The target is a bacterial ABM domain-containing protein.

Target sequence: MVGGLKVILVKAGHEQEFERLFGELRETMREREPGCLLYALLRSQTNSRSYIVQEQYRDQASLDAHETSEHGKIYFPKIRAVLESITVEYFDVVIS

Starting nanobody, numbered sequentially along the chain: EVQLVESGGGLVQAGGSLRLSCVASGIILSSSPNAWYRQPPGNERDWVATIKGGSTTYADSVKGRFTVSRDNAKNTLYLQMNSLEPEDTATYYCWDFGRWIWGQGTLVTVSS

In silico complex, binder last:
Amino acid sequence: MVGGLKVILVKAGHEQEFERLFGELRETMREREPGCLLYALLRSQTNSRSYIVQEQYRDQASLDAHETSEHGKIYFPKIRAVLESITVEYFDVVIS
Amino acid sequence: EVQLVESGGGLVQAGGSLRLSCVASGIILSSSPNAWYRQPPGNERDWVATIKGGSTTYADSVKGRFTVSRDNAKNTLYLQMNSLEPEDTATYYCWDFGRWIWGQGTLVTVSS
């Protein structure tokens, strides 16, 4: 089981576009990624441009399928274009 | 600091070849899948090719003409482009799926 965390700062004025693109990606993932156990967008309560994505995948193969997915080829560049910054880390799930 | 730097673009005649390079610093490219994308003038950024481990996949429009490879010792991703067509004119970006990053890109112009 693989956990992931994205820490995101969205370009000023692009927050609604970011949320729309993320929502479209997430709905596509519900249909096409059975190995994705969690894919949640959280917005900071103190900085409206700051977000976290919480991720969890059944296994490494499920994360690999997400990263190389056909829908990712379309959505990942569109989402990245509205971000000022992003950091990404993946983790082994130790206790859940 | 995590950085991807694309290079090797330029002006080339149709039918020619070009090799693009992407040097990474602050990350290990082989820890994640890597890809090439391209953005034609006035258009959206389109997927070109992906390398994951020893496996490669290609967009239909470049299959058989382009080859993606990685030199892990140099932490460098390559795109060998053969039989170039004017439609291949674009800014080319390398992408790391693990860190969600690309560089500033390298321009390829294919003249007829």

Every structure here is computed, and every verdict on binding is a prediction drawn from those models rather than a measurement.

The first trial puts histidine in place of the binder's Ser32, a CDR1 residue with no lasting hold on the target. What does a larger polar side chain do here?

Result: The variant comes out ahead in the prediction and becomes the parent sequence. His32 hydrogen-bonds to the target's Glu67 and rests against both Glu67 and Tyr90. The ring probably bridges a gap that serine was too short to cross.

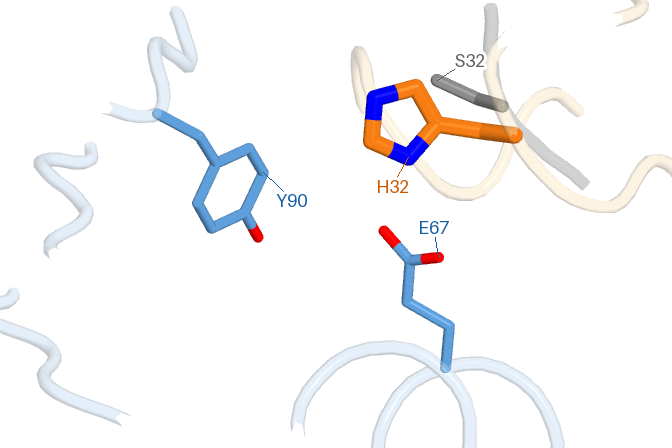
Histidine in place of Ser32 near the target's Glu67 and Tyr90, with the old side chain gray, the new one orange and target residues blue. Throughout, dashed lines are the polar contacts of just the one model drawn; only those that persist from model to model count as bonds in the text.

In CDR3, the binder's Phe97 lies against the target's Glu67 and Phe76. How does histidine fare in its place?

Result: This swap falls behind the parent sequence in the prediction. His97 keeps the same neighbours, so the contacts alone do not explain the loss. A smaller, more polar ring may cover Phe76 less well in this setting.

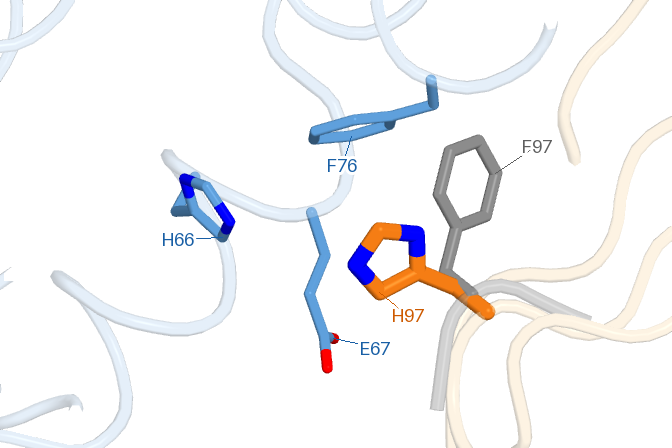
Histidine in place of Phe97, with the target's His66, Glu67 and Phe76.

Next along CDR3, Gly98 only grazes the target's Glu67, Val88 and Tyr90. What happens with glutamate in place of Gly98?

Result: The prediction puts it behind. Glu98 makes the same faint contacts and finds no new partner. Bringing a negative charge near the target's Glu67 may be costly, as may giving up glycine's flexibility.

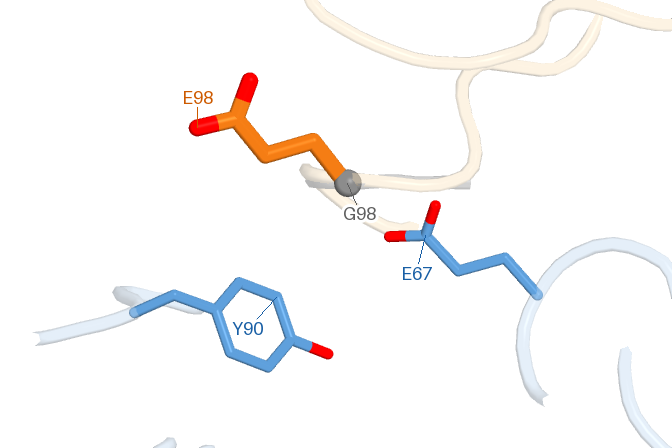
Glutamate in place of Gly98, with the target's Glu67 and Tyr90.

The binder's Pro33, in CDR1, sits against the target's Glu67 and Thr68, while Phe97 meets Glu67 and Phe76. What follows from glutamine in place of Pro33 together with glycine in place of Phe97?

Result: The pair comes out behind in the prediction. Gln33 hydrogen-bonds to the backbone of Glu67 and touches Thr68, but Gly97 loses Phe76 and hardly reaches Glu67. The binder's His32 also loses its bond to Glu67 and its contact with Tyr90. These losses seem to outweigh the new bond, though the blame cannot be divided between the swaps.

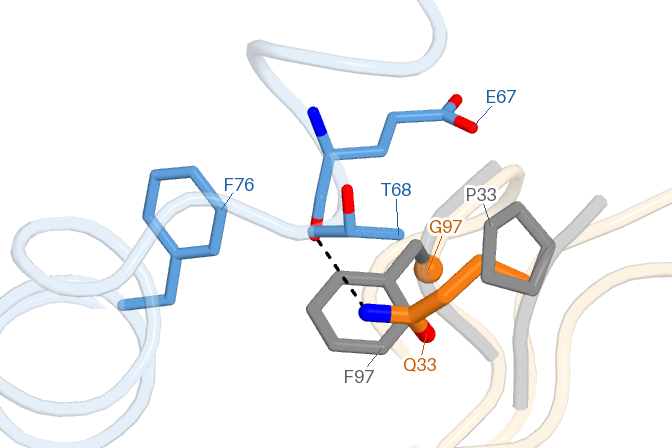
Glutamine in place of Pro33 and glycine in place of Phe97, with the target's Glu67, Thr68 and Phe76.

Gly98 skims the target's Glu67, Val88 and Tyr90, and its CDR3 neighbour Arg99 brushes the strand residues Ile86 and Val88. How does the loop take phenylalanine in place of Gly98 and leucine in place of Arg99?

Result: The variant lands far behind in the prediction, with no reliable placement on the target. There are therefore no new contacts to interpret. The swaps may reshape the loop, but either or both could be responsible.

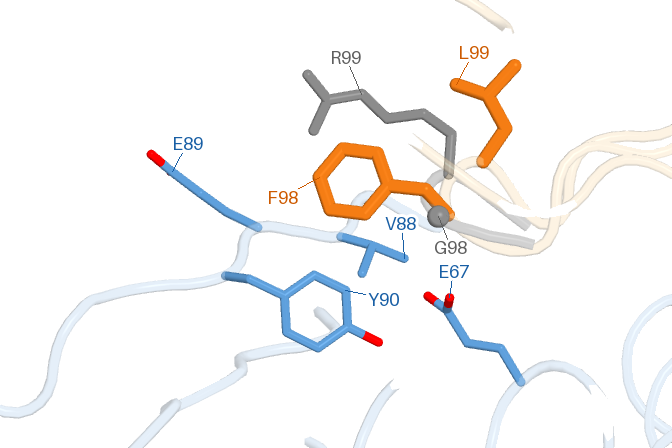
Phenylalanine in place of Gly98 and leucine in place of Arg99, laid onto the parent's pose, with the target's Glu67, Val88, Glu89 and Tyr90.

The binder's Gly54, in CDR2, makes no steady contact with the target. What if serine in place of Gly54 accompanies histidine in place of Phe97, the residue lying against Glu67 and Phe76?

Result: Predicted binding comes out behind that of the parent sequence. Ser54 stays clear of the target, and His97 touches Glu67 and Phe76. This resembles the trial with His97 alone, so the serine shows no sign of compensating.

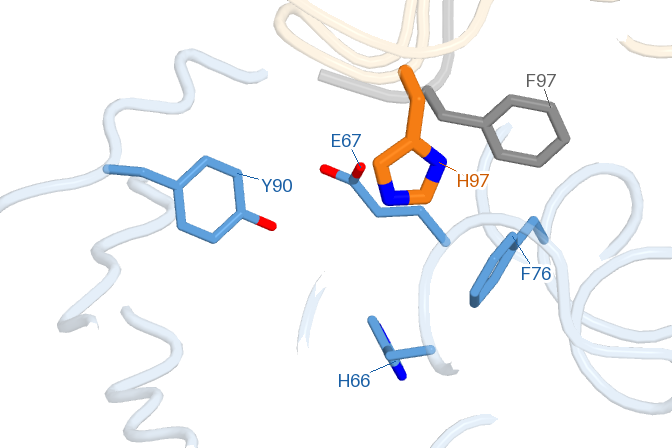
Histidine in place of Phe97, with the target's His66, Glu67, Phe76 and Tyr90.

Another trial pairs histidine in place of Phe97 with alanine in place of Pro33. Both old residues touch the target's Glu67, with Phe97 also meeting Phe76 and Pro33 meeting Thr68. Where does this combination stand?

Result: It comes out ahead in the prediction, and both swaps enter the parent sequence. Ala33 nestles against Glu67 and hydrogen-bonds to it through the binder's backbone, probably using the amide hydrogen that proline lacks. His97 keeps Glu67 and Phe76, and the binder's Lys52 gains contact with Thr68. Since His97 alone fell behind, alanine makes the difference, although it is never tried with Phe97.

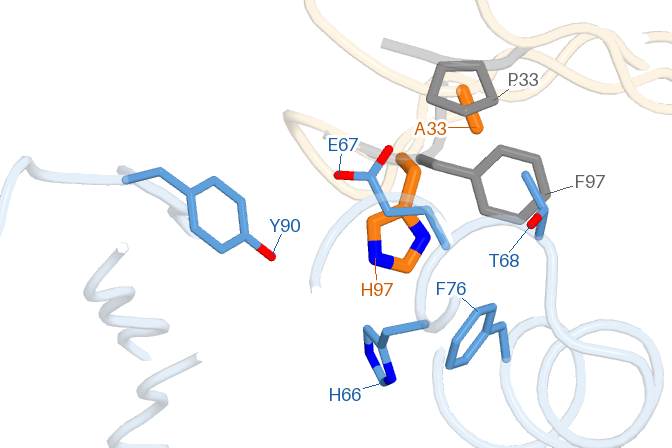
Histidine in place of Phe97 and alanine in place of Pro33, with the target's His66, Glu67, Thr68, Phe76 and Tyr90.

At the base of CDR3, the binder's Trp95 leans on the target's Arg80. What is the effect of tyrosine in place of Trp95?

Result: The prediction leaves this variant far behind. Tyr95 loses Arg80 and only brushes Phe76. Elsewhere in the binder, Trp100 loses its backbone hydrogen bond to Arg80 and Lys52 leaves Thr68, while Arg45 picks up the target's Pro77. Tryptophan's broad ring probably supports the arginine and helps seat the whole loop.

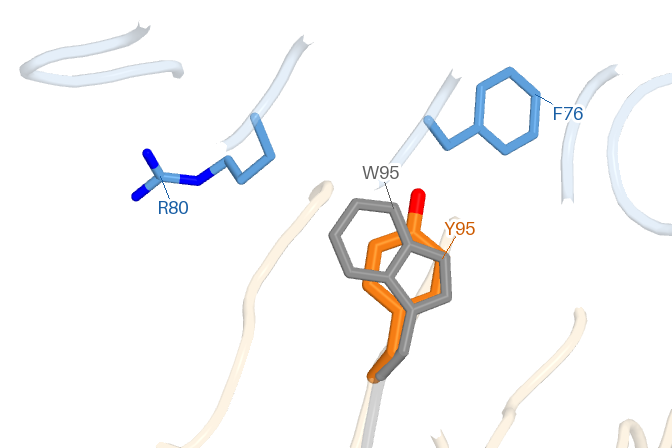
Tyrosine in place of Trp95, with the target's Phe76 and Arg80.

The binder's His32 bonds to the target's Glu67 and touches Tyr90, while His97 contacts Glu67 and Phe76. What comes of serine in place of His32 along with tyrosine in place of His97?

Result: Together they come out behind in the prediction. Tyr97 keeps the old contacts and adds a hydrogen bond to the target's His66, but Ser32 barely reaches Glu67 and misses Tyr90. The first trial suggests that losing His32 is the cost, leaving the value of Tyr97 alone unknown.

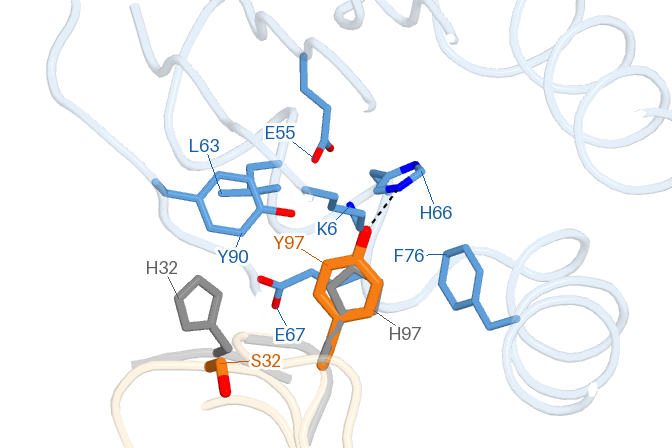
Tyrosine in place of His97 and serine in place of His32, with the target's Lys6, Glu55, Leu63, His66, Glu67, Phe76 and Tyr90.

The binder's Arg99 has only a light touch on the target's Ile86 and Val88. How does tyrosine in place of Arg99 compare?

Result: The parent sequence stays, as the swap comes out behind in the prediction. Tyr99 touches the same residues just as lightly, so the contacts offer no clear reason.

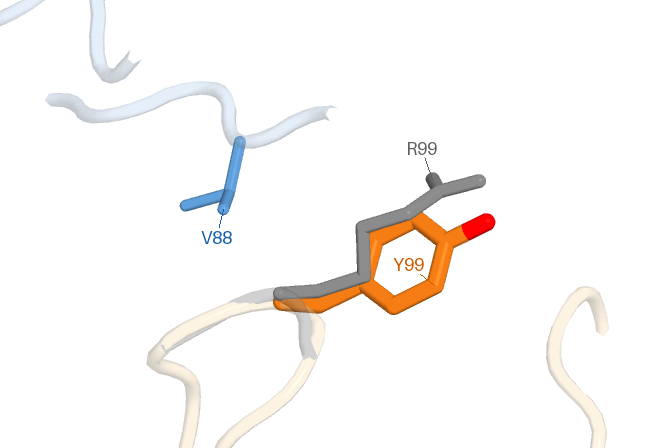
Tyrosine in place of Arg99, with the target's Val88.

In CDR3, Trp100 lies among the target's Lys6, Phe76, Ile79, Arg80, Ile86 and Val88, and its backbone hydrogen-bonds to Arg80. Gly98 grazes Val88 and Tyr90. What happens with proline in place of Gly98 and tyrosine in place of Trp100?

Result: Far behind in the prediction, this variant cannot be positioned on the target with confidence. Tyrosine may underfill the largely hydrophobic hollow between helix and strands, and proline may bend the loop unfavorably. The trial cannot separate these possibilities.

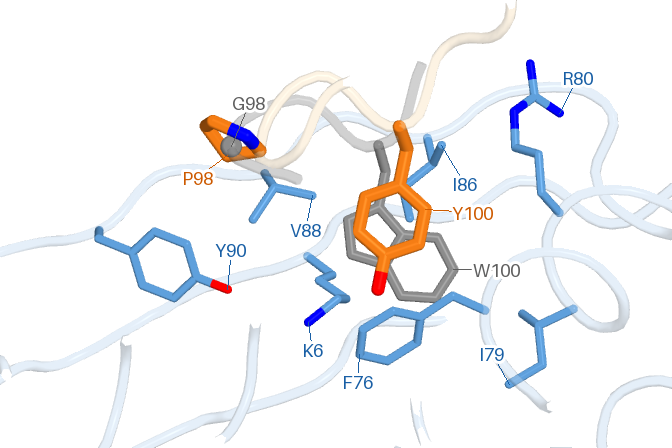
Tyrosine in place of Trp100 and proline in place of Gly98, with the target's Lys6, Phe76, Ile79, Arg80, Ile86, Val88 and Tyr90.

The binder's Ala33 sits against the target's Glu67 and bonds to it through the backbone, while Thr50 in CDR2 skims Thr68 and Lys73. What about tyrosine in place of Ala33 and isoleucine in place of Thr50?

Result: These swaps come out far behind in the prediction, and no dependable bound arrangement emerges. Crowding against the target's helix by the bulky tyrosine is plausible, but the isoleucine may contribute too.

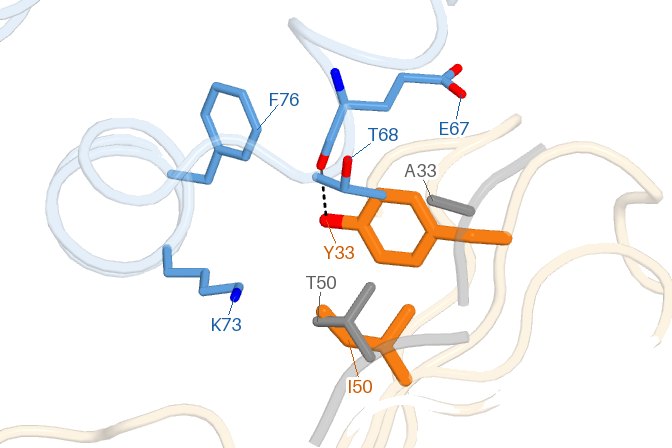
Tyrosine in place of Ala33 and isoleucine in place of Thr50, with the target's Glu67, Thr68, Lys73 and Phe76.

The binder's His97 rests against the target's Glu67 and Phe76. What does glutamine in place of His97 do?

Result: The two come out about level in the prediction, and the parent sequence keeps histidine. Gln97 reaches the same target residues, which suggests that an aromatic ring is not essential here when Ala33 is present.

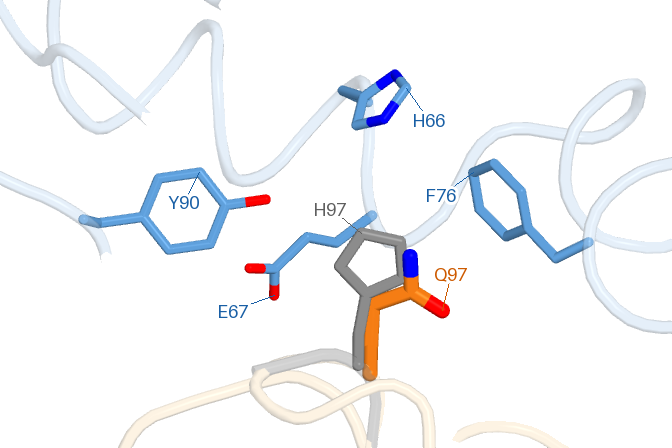
Glutamine in place of His97, with the target's His66, Glu67, Phe76 and Tyr90.

Back in CDR1, Ala33 has close contact with the target's Glu67 and a backbone hydrogen bond to it. How does threonine in place of Ala33 fare?

Result: This single swap drops far behind in the prediction. Thr33 hydrogen-bonds to Glu67, and the binder's Lys52 gains a salt bridge to it, but His32 loses its hold on both Glu67 and Tyr90. The branched side chain probably displaces its neighbour, and the new bonds do not repay the loss.

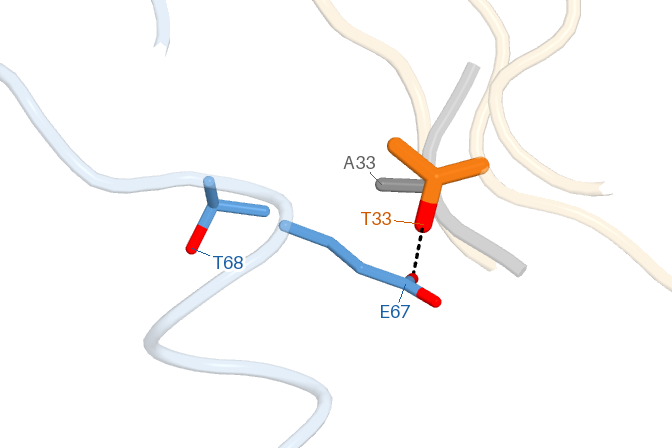
Threonine in place of Ala33, with the target's Glu67 and Thr68.

In CDR2, the binder's Lys52 forms a salt bridge with the target's Asp64 and touches Thr68, while Gly98 brushes Val88 and Tyr90. What follows from leucine in place of Lys52 and phenylalanine in place of Gly98?

Result: The variant comes out behind in the prediction. Leu52 still touches Asp64 and Thr68 but cannot form a salt bridge. Phe98 settles against Tyr90, and the binder's Arg99 gains a hydrogen bond to the backbone of Val88. Phenylalanine can thus be accommodated here, but the lost charge pair or a stiffer loop may cost more than these contacts return.

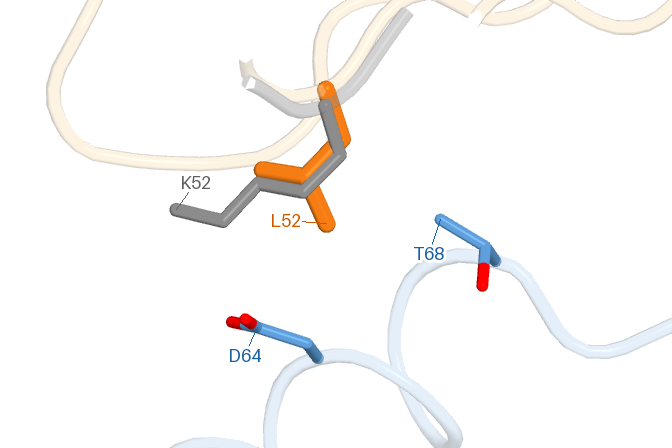
Leucine in place of Lys52, with the target's Asp64 and Thr68.

The binder's Ser30, in CDR1, has no persistent target contact, and Thr57 in CDR2 just grazes the target's Lys73. What happens with glycine in place of Ser30 and aspartate in place of Thr57?

Result: The prediction puts this pair ahead, and both swaps are kept. Asp57 forms a salt bridge with Lys73, although it also sits near the like charge of the target's Glu70. Gly30 stays out of contact. The salt bridge is the likelier explanation, but an effect of glycine on the loop cannot be excluded.

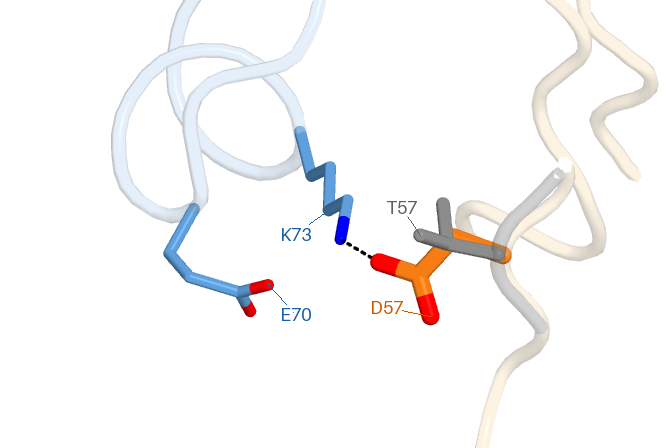
Aspartate in place of Thr57, with the target's Glu70 and Lys73.

This last variant is the best overall, with a confidently modelled interface, and it comes out far ahead of the starting nanobody in the prediction. It carries Gly30, His32, Ala33, Asp57 and His97.

Final sequence: EVQLVESGGGLVQAGGSLRLSCVASGIILGSHANAWYRQPPGNERDWVATIKGGSTDYADSVKGRFTVSRDNAKNTLYLQMNSLEPEDTATYYCWDHGRWIWGQGTLVTVSS

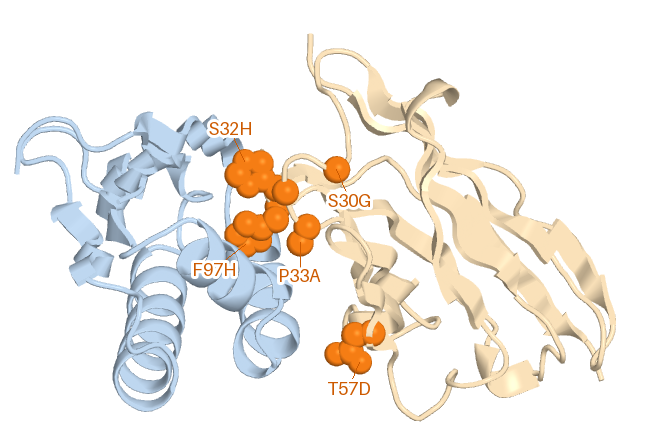
The whole final complex, with the target pale blue, the binder pale orange and side chains that differ from the start as orange spheres.

Against this target, the predictions favor large aromatic side chains around Arg80. The binder's Trp100 fills the hollow beside the target's Phe76, Ile79, Ile86 and Val88, Trp95 supports Arg80, and the framework's Tyr37 and Trp102 cover Pro77.

At the target's Glu67, they favor histidine at binder position 32, which also reaches Tyr90, and a small residue with a free backbone amide at 33. Position 97 is more tolerant, with histidine and glutamine serving about equally against Phe76. Complementary charges appear useful too, with the binder's Lys52 facing Asp64 and its Asp57 facing Lys73, which the framework's Trp47 also contacts.

The predictions discourage shrinking Trp95, putting branched or bulky residues at binder position 33, and gaining a hydrogen bond at the expense of His32. They also favor leaving Gly98, Arg99 and Trp100 alone, since every variant that changed them fell behind, though often with another swap alongside.